# Mutating a helical minibinder against GcvH

The target is GcvH, a glycine cleavage system protein from Christensenella: MNAPENLRYTQTHEWIAFTQDGKAKIGITDYAQQVLGDVVYVSLPHSGEEYKKGDIFADVESVKTEAEIYMPMDGKILTANMALVEQPQRVNEDAYGSWLVEVRGLKDEGLLGAAEYEKFVEALSTNG

The starting minibinder has 63 residues: MKEYMKRMKPIMREIRENYEAYYDEVEENGLGPGELEELYESFEARLKELKRRAKEIYEESAQ

This is the structural model for those sequences.
Amino acid sequence: MNAPENLRYTQTHEWIAFTQDGKAKIGITDYAQQVLGDVVYVSLPHSGEEYKKGDIFADVESVKTEAEIYMPMDGKILTANMALVEQPQRVNEDAYGSWLVEVRGLKDEGLLGAAEYEKFVEALSTNG
Amino acid sequence: MKEYMKRMKPIMREIRENYEAYYDEVEENGLGPGELEELYESFEARLKELKRRAKEIYEESAQ
């Protein structure tokens, strides 16, 4: 388990990187991509769309299953990372570099730090 | 929640099915190099068409 210390996390396996001026990037964790398997397509939102906490804003298809991706809090899409549509396998190769969207309106409140997220994930996998 | 995501789901499923069919064919028998190349080209052509349809839905939904 090596969740980056500079990120924040959700229990639905999103990571959030707070950048500047109220901006943040959102992706899925390395744990999530491991559970999914080979990612073959990513469906992304449009710039300007607004989402409430808990809304599905993206969808990831793998050879095994589909995962709906949840907005961690109210926010507005600034940019969708369309490079992932062209090369969806990058989610598997570098989960923490493969941001899905850049958003505005998120605050660093009520989110898990890396240690808390790793502890949460360990509880899911029966403490091997 | 968004209607465009609902339109995307069948196409995403077809993309997964195209990969599954390709992997199954590659694993079943000892195909020769020419047969493997044709299989890959057919797989790739279908994948490109499915991605093109997905892109159309995405662009139409932006309006």

The site combines acidic side chains (target D59, E61 and E66) with nonpolar surface around target V40, Y41, F57 and V63, and a loop running from L44 to H46. The binder's first helix lies across this surface, while its second reaches target Y41, P45, H46 and M82. All structures and outcomes here are computed predictions, not assay results.

Each candidate is compared with the template, the best design so far, which is initially the starting sequence.

## 1. Y58→K

Y58→K is predicted to be very harmful. In the second helix, binder Y58 rests against target H46 and M82 and hydrogen-bonds to the P45 backbone. The lysine variant cannot be placed reliably on the target, so its contacts are unknown. A flexible, charged chain is probably a poor substitute for a ring that offers both packing surface and a hydroxyl.

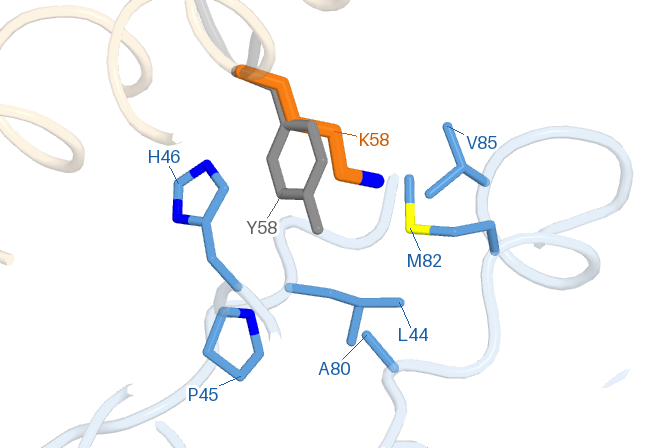
Y58→K laid onto the template's pose, with the old side chain gray, the new one orange, and target residues including P45, H46 and M82 blue. Dashes in these pictures mark polar contacts in a single prediction; the discussion ignores those that don't recur across predictions.

## 2. M8→Q

M8→Q is predicted to be helpful and becomes part of the template. The methionine, in the first helix, only grazes target Y41 and S43, whereas glutamine hydrogen-bonds to S43. An amide plausibly suits that hydroxyl better than a loosely packed nonpolar chain. Nearby, binder Y4 shifts its hydrogen bond from the backbone of target L44 to that of H46.

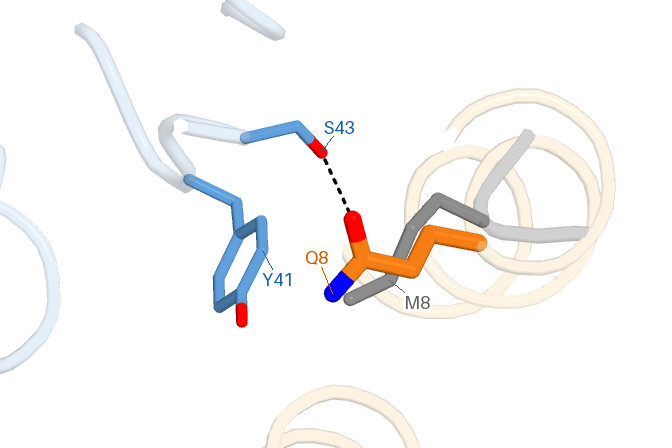
M8→Q beside target Y41 and S43.

## 3. S61→A

S61→A is predicted to be harmless but brings no gain, so the template stands. Near the end of the second helix, serine hydrogen-bonds to target H46, which alanine only brushes. Binder Y4 gains a hydrogen bond to the same histidine, which may compensate.

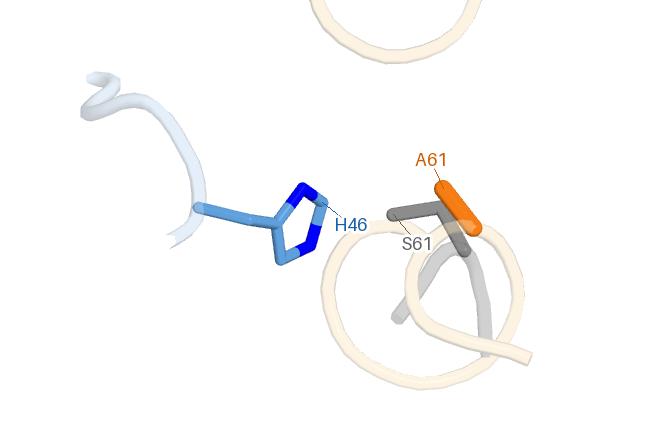
S61→A beside target H46.

## 4. K2→P

The predicted effect of K2→P is neutral, and it is not kept. In the binder's N-terminal loop, lysine lies against target E49 and Y51, while proline retains only Y51. The contact with E49 from this position seems dispensable.

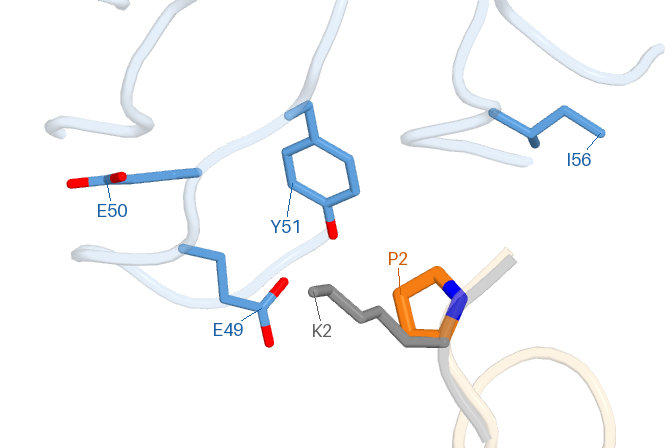
K2→P near target E49, E50 and Y51.

## 5. R16→T

R16→T has a negative predicted effect. The first-helix arginine forms a salt bridge with target E61 and lies along E61, S62 and V63. Threonine still touches V63 and hydrogen-bonds to E61 and the S62 backbone, but these bonds apparently cannot replace a long, positively charged side chain. The template keeps R16.

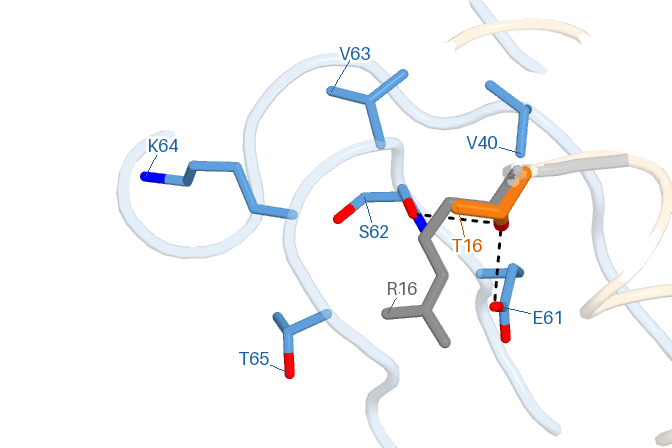
R16→T facing target E61, S62 and V63.

## 6. M1→P + K2→P

M1→P + K2→P is predicted to be harmful and is dropped. Binder M1 reaches target I56, D59 and E68, but proline there reaches only I56. Binder P2 again keeps just target Y51, and binder Y4 loses its contacts with target E49. Since K2→P alone is neutral, the cost likely comes from replacing M1 or from having consecutive rigid prolines.

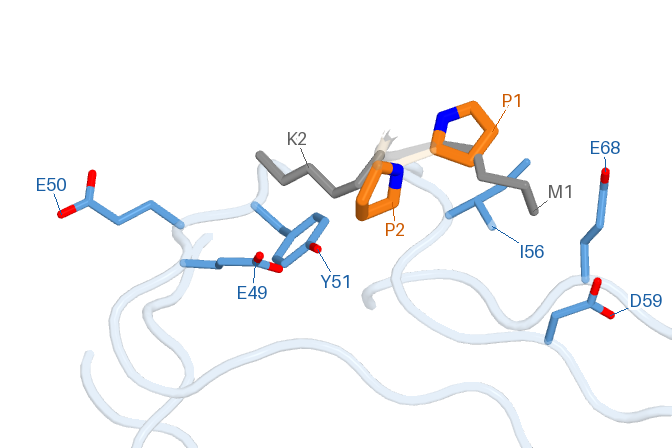
M1→P + K2→P with target E49, Y51, I56, D59 and E68.

## 7. A54→I

A54→I is predicted to make no real difference, and the template is unchanged. Both side chains sit against target Y41 from the second helix. There appears to be room for a larger nonpolar group, but the added bulk finds no new partner.

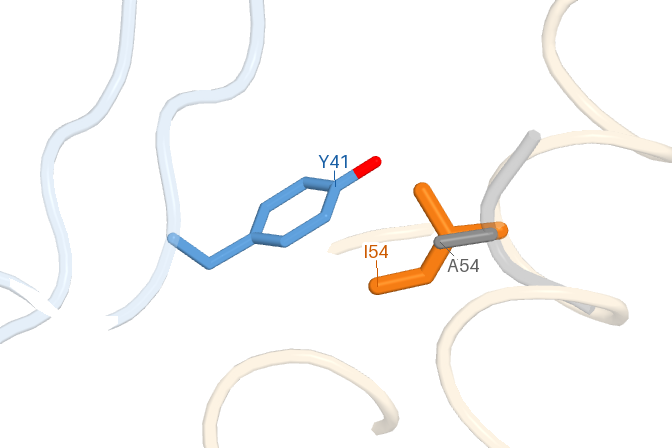
A54→I against target Y41.

## 8. M12→R + Y58→K

For M12→R + Y58→K, the predicted effect is strongly negative. In the template, binder M12 spans target Y41, D59, V60 and E61 from the first helix, and binder Y58 engages target P45, H46 and M82. The candidate has no dependable modelled placement and is discarded. Y58→K alone already does this, so the result says little about arginine at position 12.

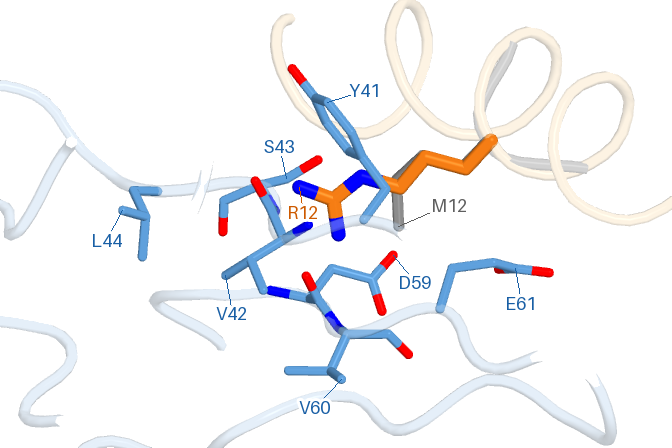
M12→R laid onto the template's pose, near target Y41, D59, V60 and E61.

## 9. K2→P + Y4→W

K2→P + Y4→W is predicted to be harmful and is not adopted. Early in the first helix, binder Y4 hydrogen-bonds to target E49 and the H46 backbone. Tryptophan spreads over target S43, L44, P45 and H46 but makes neither bond. Binder P2 keeps target Y51, as it does in the neutral single mutation, so the loss of tyrosine's polar contacts is the likelier cause.

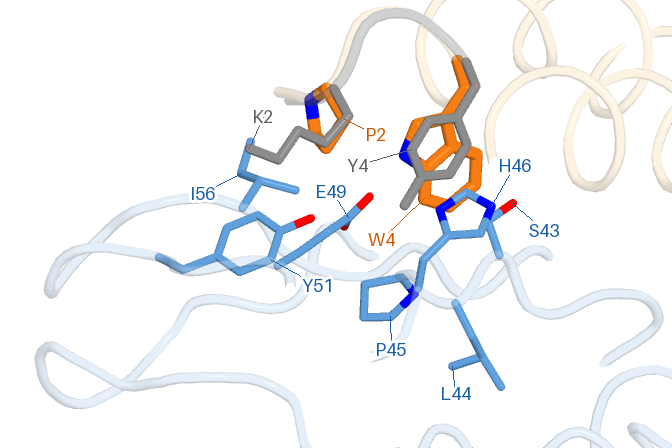
K2→P + Y4→W near target P45, H46, E49 and Y51.

## 10. Y4→E + M5→S

Y4→E + M5→S has a large negative predicted effect, and the template stays. Glutamate hydrogen-bonds to target H46 but brings a negative charge close to target E49. Next to it, binder M5 covers target S43, L44, P45, F57 and A58, and serine exchanges all that for a hydrogen bond to target D59. Repulsion and lost packing are both plausible costs, which this candidate cannot separate.

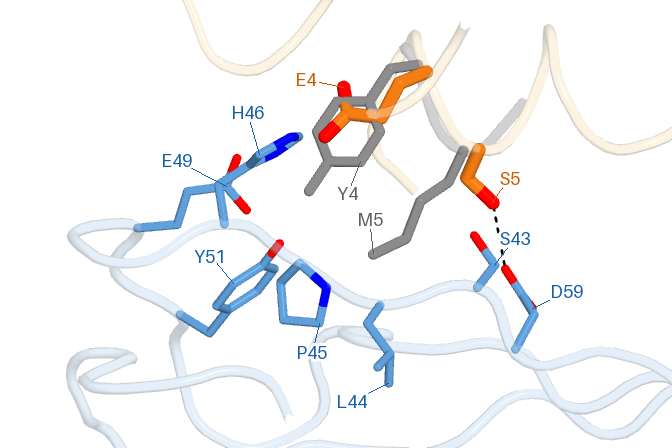
Y4→E + M5→S with target L44, P45, H46, E49 and D59.

## 11. M1→R + Y19→H

M1→R + Y19→H is predicted to be harmful and is set aside. Arginine forms salt bridges with target D59 and E68, where methionine simply packs, but binder K9 loses its own bridge to E68. Further along the first helix, binder Y19 touches target V40 and V63, and histidine keeps only V40. Either mutation could be responsible on this evidence.

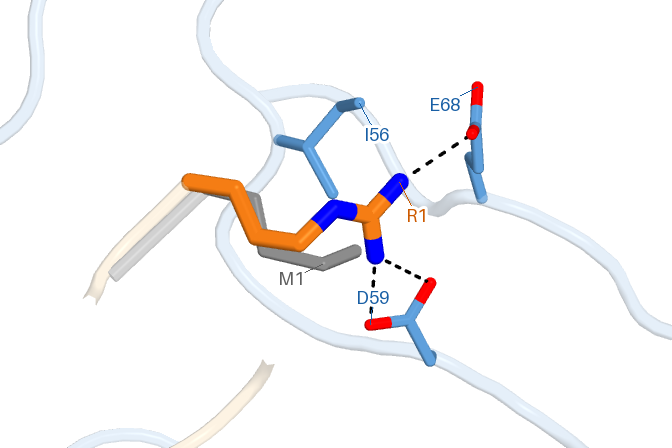
M1→R near target I56, D59 and E68.

## 12. Y19→H

By itself, Y19→H is predicted to be harmless, though it does not displace the template. The smaller ring again keeps target V40 and gives up V63. This points to M1→R, alone or in combination, as the problem in candidate 11. Its new salt bridges may partly compete with those of binder K9.

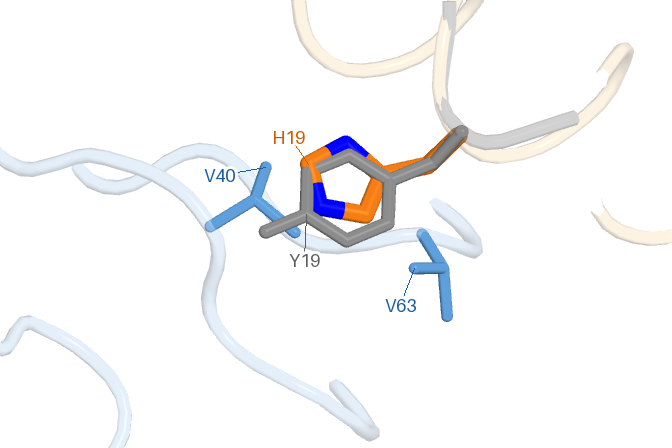
Y19→H beside target V40 and V63.

## 13. E20→V + S61→A

The predicted effect of E20→V + S61→A is positive, and both mutations join Q8 in the template. Binder E20, in the first helix, has no stable target contact, while valine lightly touches target V63. As before, alanine gives up the hydrogen bond to target H46 and binder Y4 gains one.

S61→A alone is neutral, so the gain probably comes from V20 or from the pairing. Such light contact hardly explains it, although removing a negative charge near an acidic target may help.

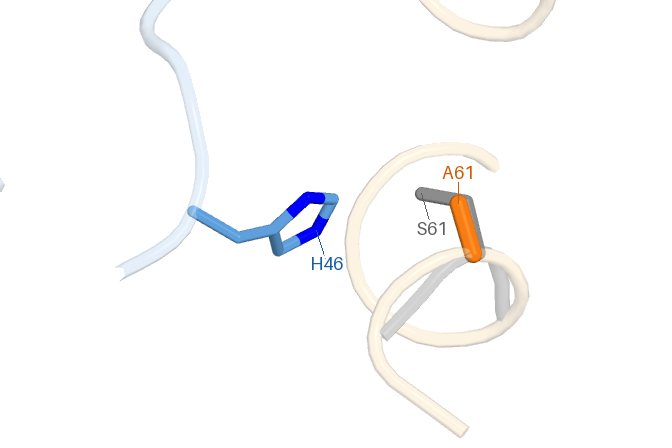
S61→A next to target H46.

## 14. K2→P

On the updated template, K2→P is again predicted to be harmless without helping, and is left out. Proline keeps target Y51 and loses E49, while binder M5 picks up target S43. The tolerance thus holds in both backgrounds.

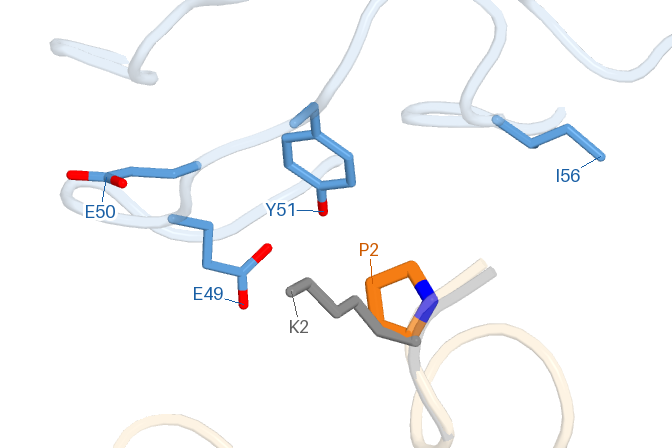
K2→P with target E49, Y51 and I56.

## 15. Q8→E + A61→I

Q8→E + A61→I has a negative predicted effect and is not kept. Glutamate preserves the hydrogen bond to target S43, and isoleucine meets target H46 more fully than alanine, so the local contacts do not explain the decline. Elsewhere, binder K51 leaves target Y41 for the backbone of target E86. Added negative charge or a shift caused by the bulkier residue could be responsible.

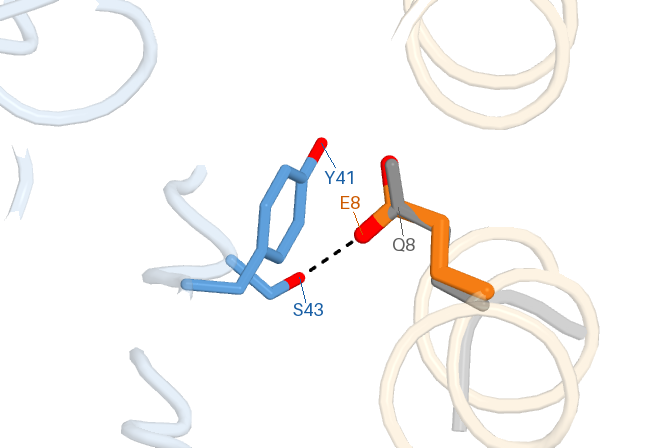
Q8→E beside target Y41 and S43.

## 16. K2→R + R16→H

K2→R + R16→H is predicted to be harmful, leaving the template as it is. Binder R2 adds a salt bridge to target E49 and hydrogen bonds to target Y51 and the E50 backbone. Binder H16 bonds to the backbone of target S62 and V63 but lacks the salt bridge to E61. In line with candidate 5, that loss may outweigh anything gained at position 2, though neither mutation is isolated.

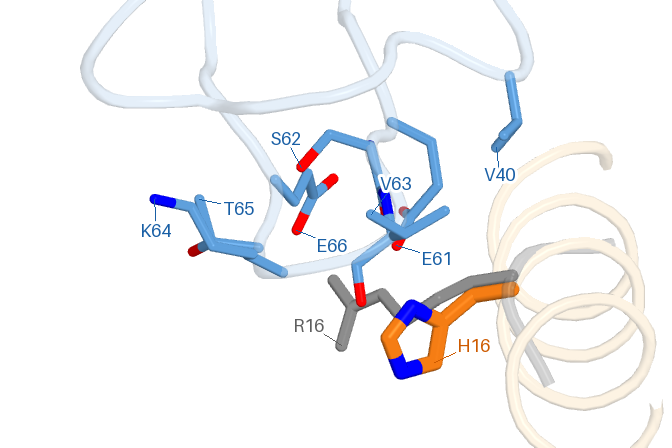
R16→H facing target E61, S62 and V63.

## 17. R16→N

The predicted effect of R16→N is negative, so arginine stays. Like histidine, asparagine touches target E61 and hydrogen-bonds to the S62 and V63 backbone. With no accompanying mutation, this is cleaner evidence that backbone bonds here do not make up for arginine's charge and reach.

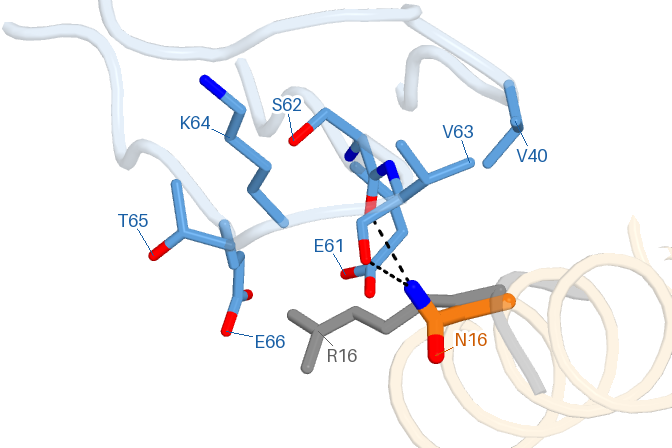
R16→N near target E61, S62, V63 and E66.

## 18. R16→T

R16→T is predicted to be harmful on this template too, and is rejected. Threonine again trades the salt bridge for hydrogen bonds to target E61 and the S62 backbone. Every replacement tried at this position is shorter than arginine and loses the ion pair, which suggests a shared cause.

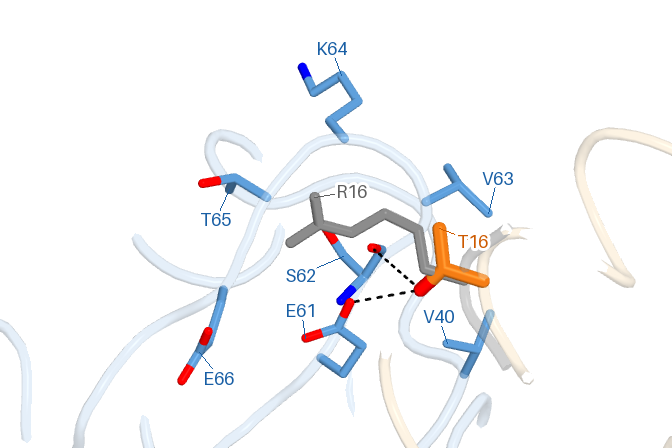
R16→T with target E61, S62, V63 and E66.

## 19. M5→V + Q8→M

M5→V + Q8→M is predicted to be very harmful and is discarded. Valine gives up methionine's packing against target L44, P45, F57 and A58 and merely skims D59. Binder M8 loses the hydrogen bond to target S43, and binder M1 comes away from target I56, D59 and E68. Undoing candidate 2 probably accounts for part of the decline, and its size suggests that shortening residue 5 adds to it.

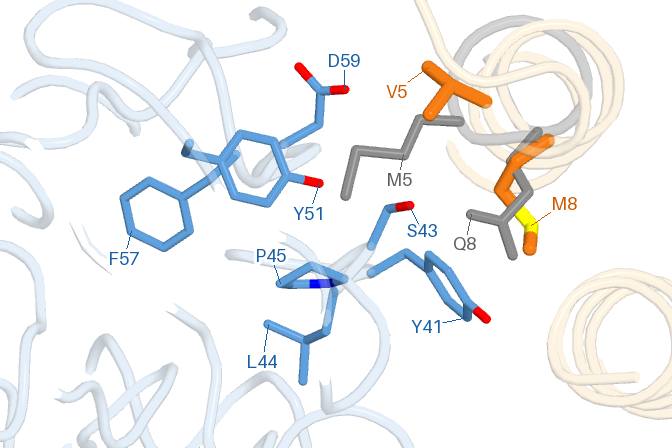
M5→V + Q8→M among target Y41, S43, L44, P45, F57 and D59.

## The final design

The best design is candidate 13: MKEYMKRQKPIMREIRENYVAYYDEVEENGLGPGELEELYESFEARLKELKRRAKEIYEEAAQ

It carries M8→Q + E20→V + S61→A. It is predicted to be far better than the starting design, and its interface is modelled with confidence.

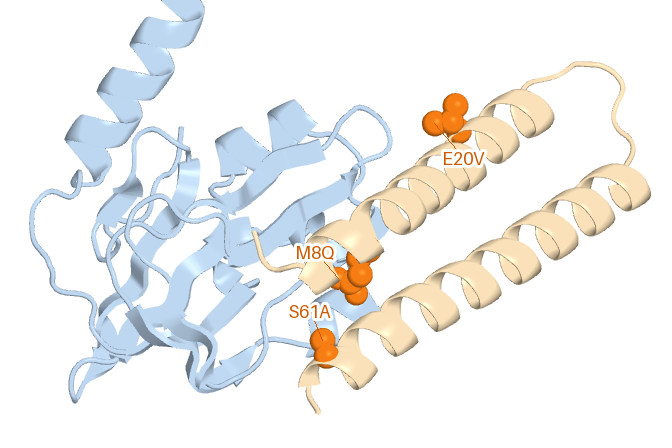
The final complex, with the target pale blue, the binder pale orange and the side chains that differ from the start as orange spheres.

## What GcvH wants from a binder

The clearest predicted preferences are at binder positions 58, 16 and 8. They favor tyrosine at 58 against target P45, H46 and M82, arginine at 16 to pair with target E61, and a neutral amide at 8 to bond with target S43. Paired mutations also suggest a long nonpolar chain at binder position 5, a hydrogen-bonding tyrosine at 4, and methionine at 1. Valine is favored over glutamate at binder position 20, at least alongside A61.

In the final model, binder K9 and R13 form salt bridges with the target's acidic strands, while binder M12 and I15 cover the surface around target Y41, though none is tested alone. Binder positions 2, 19, 54 and 61 each tolerate the single substitution tried.

The predictions disfavor lysine at binder position 58 and shorter, uncharged residues at 16. Less directly, they argue against small residues at 5 and acidic ones at 4 or 8. Above all, they favor preserving the existing packing and salt bridges, since new polar contacts repeatedly fail to pay for their loss.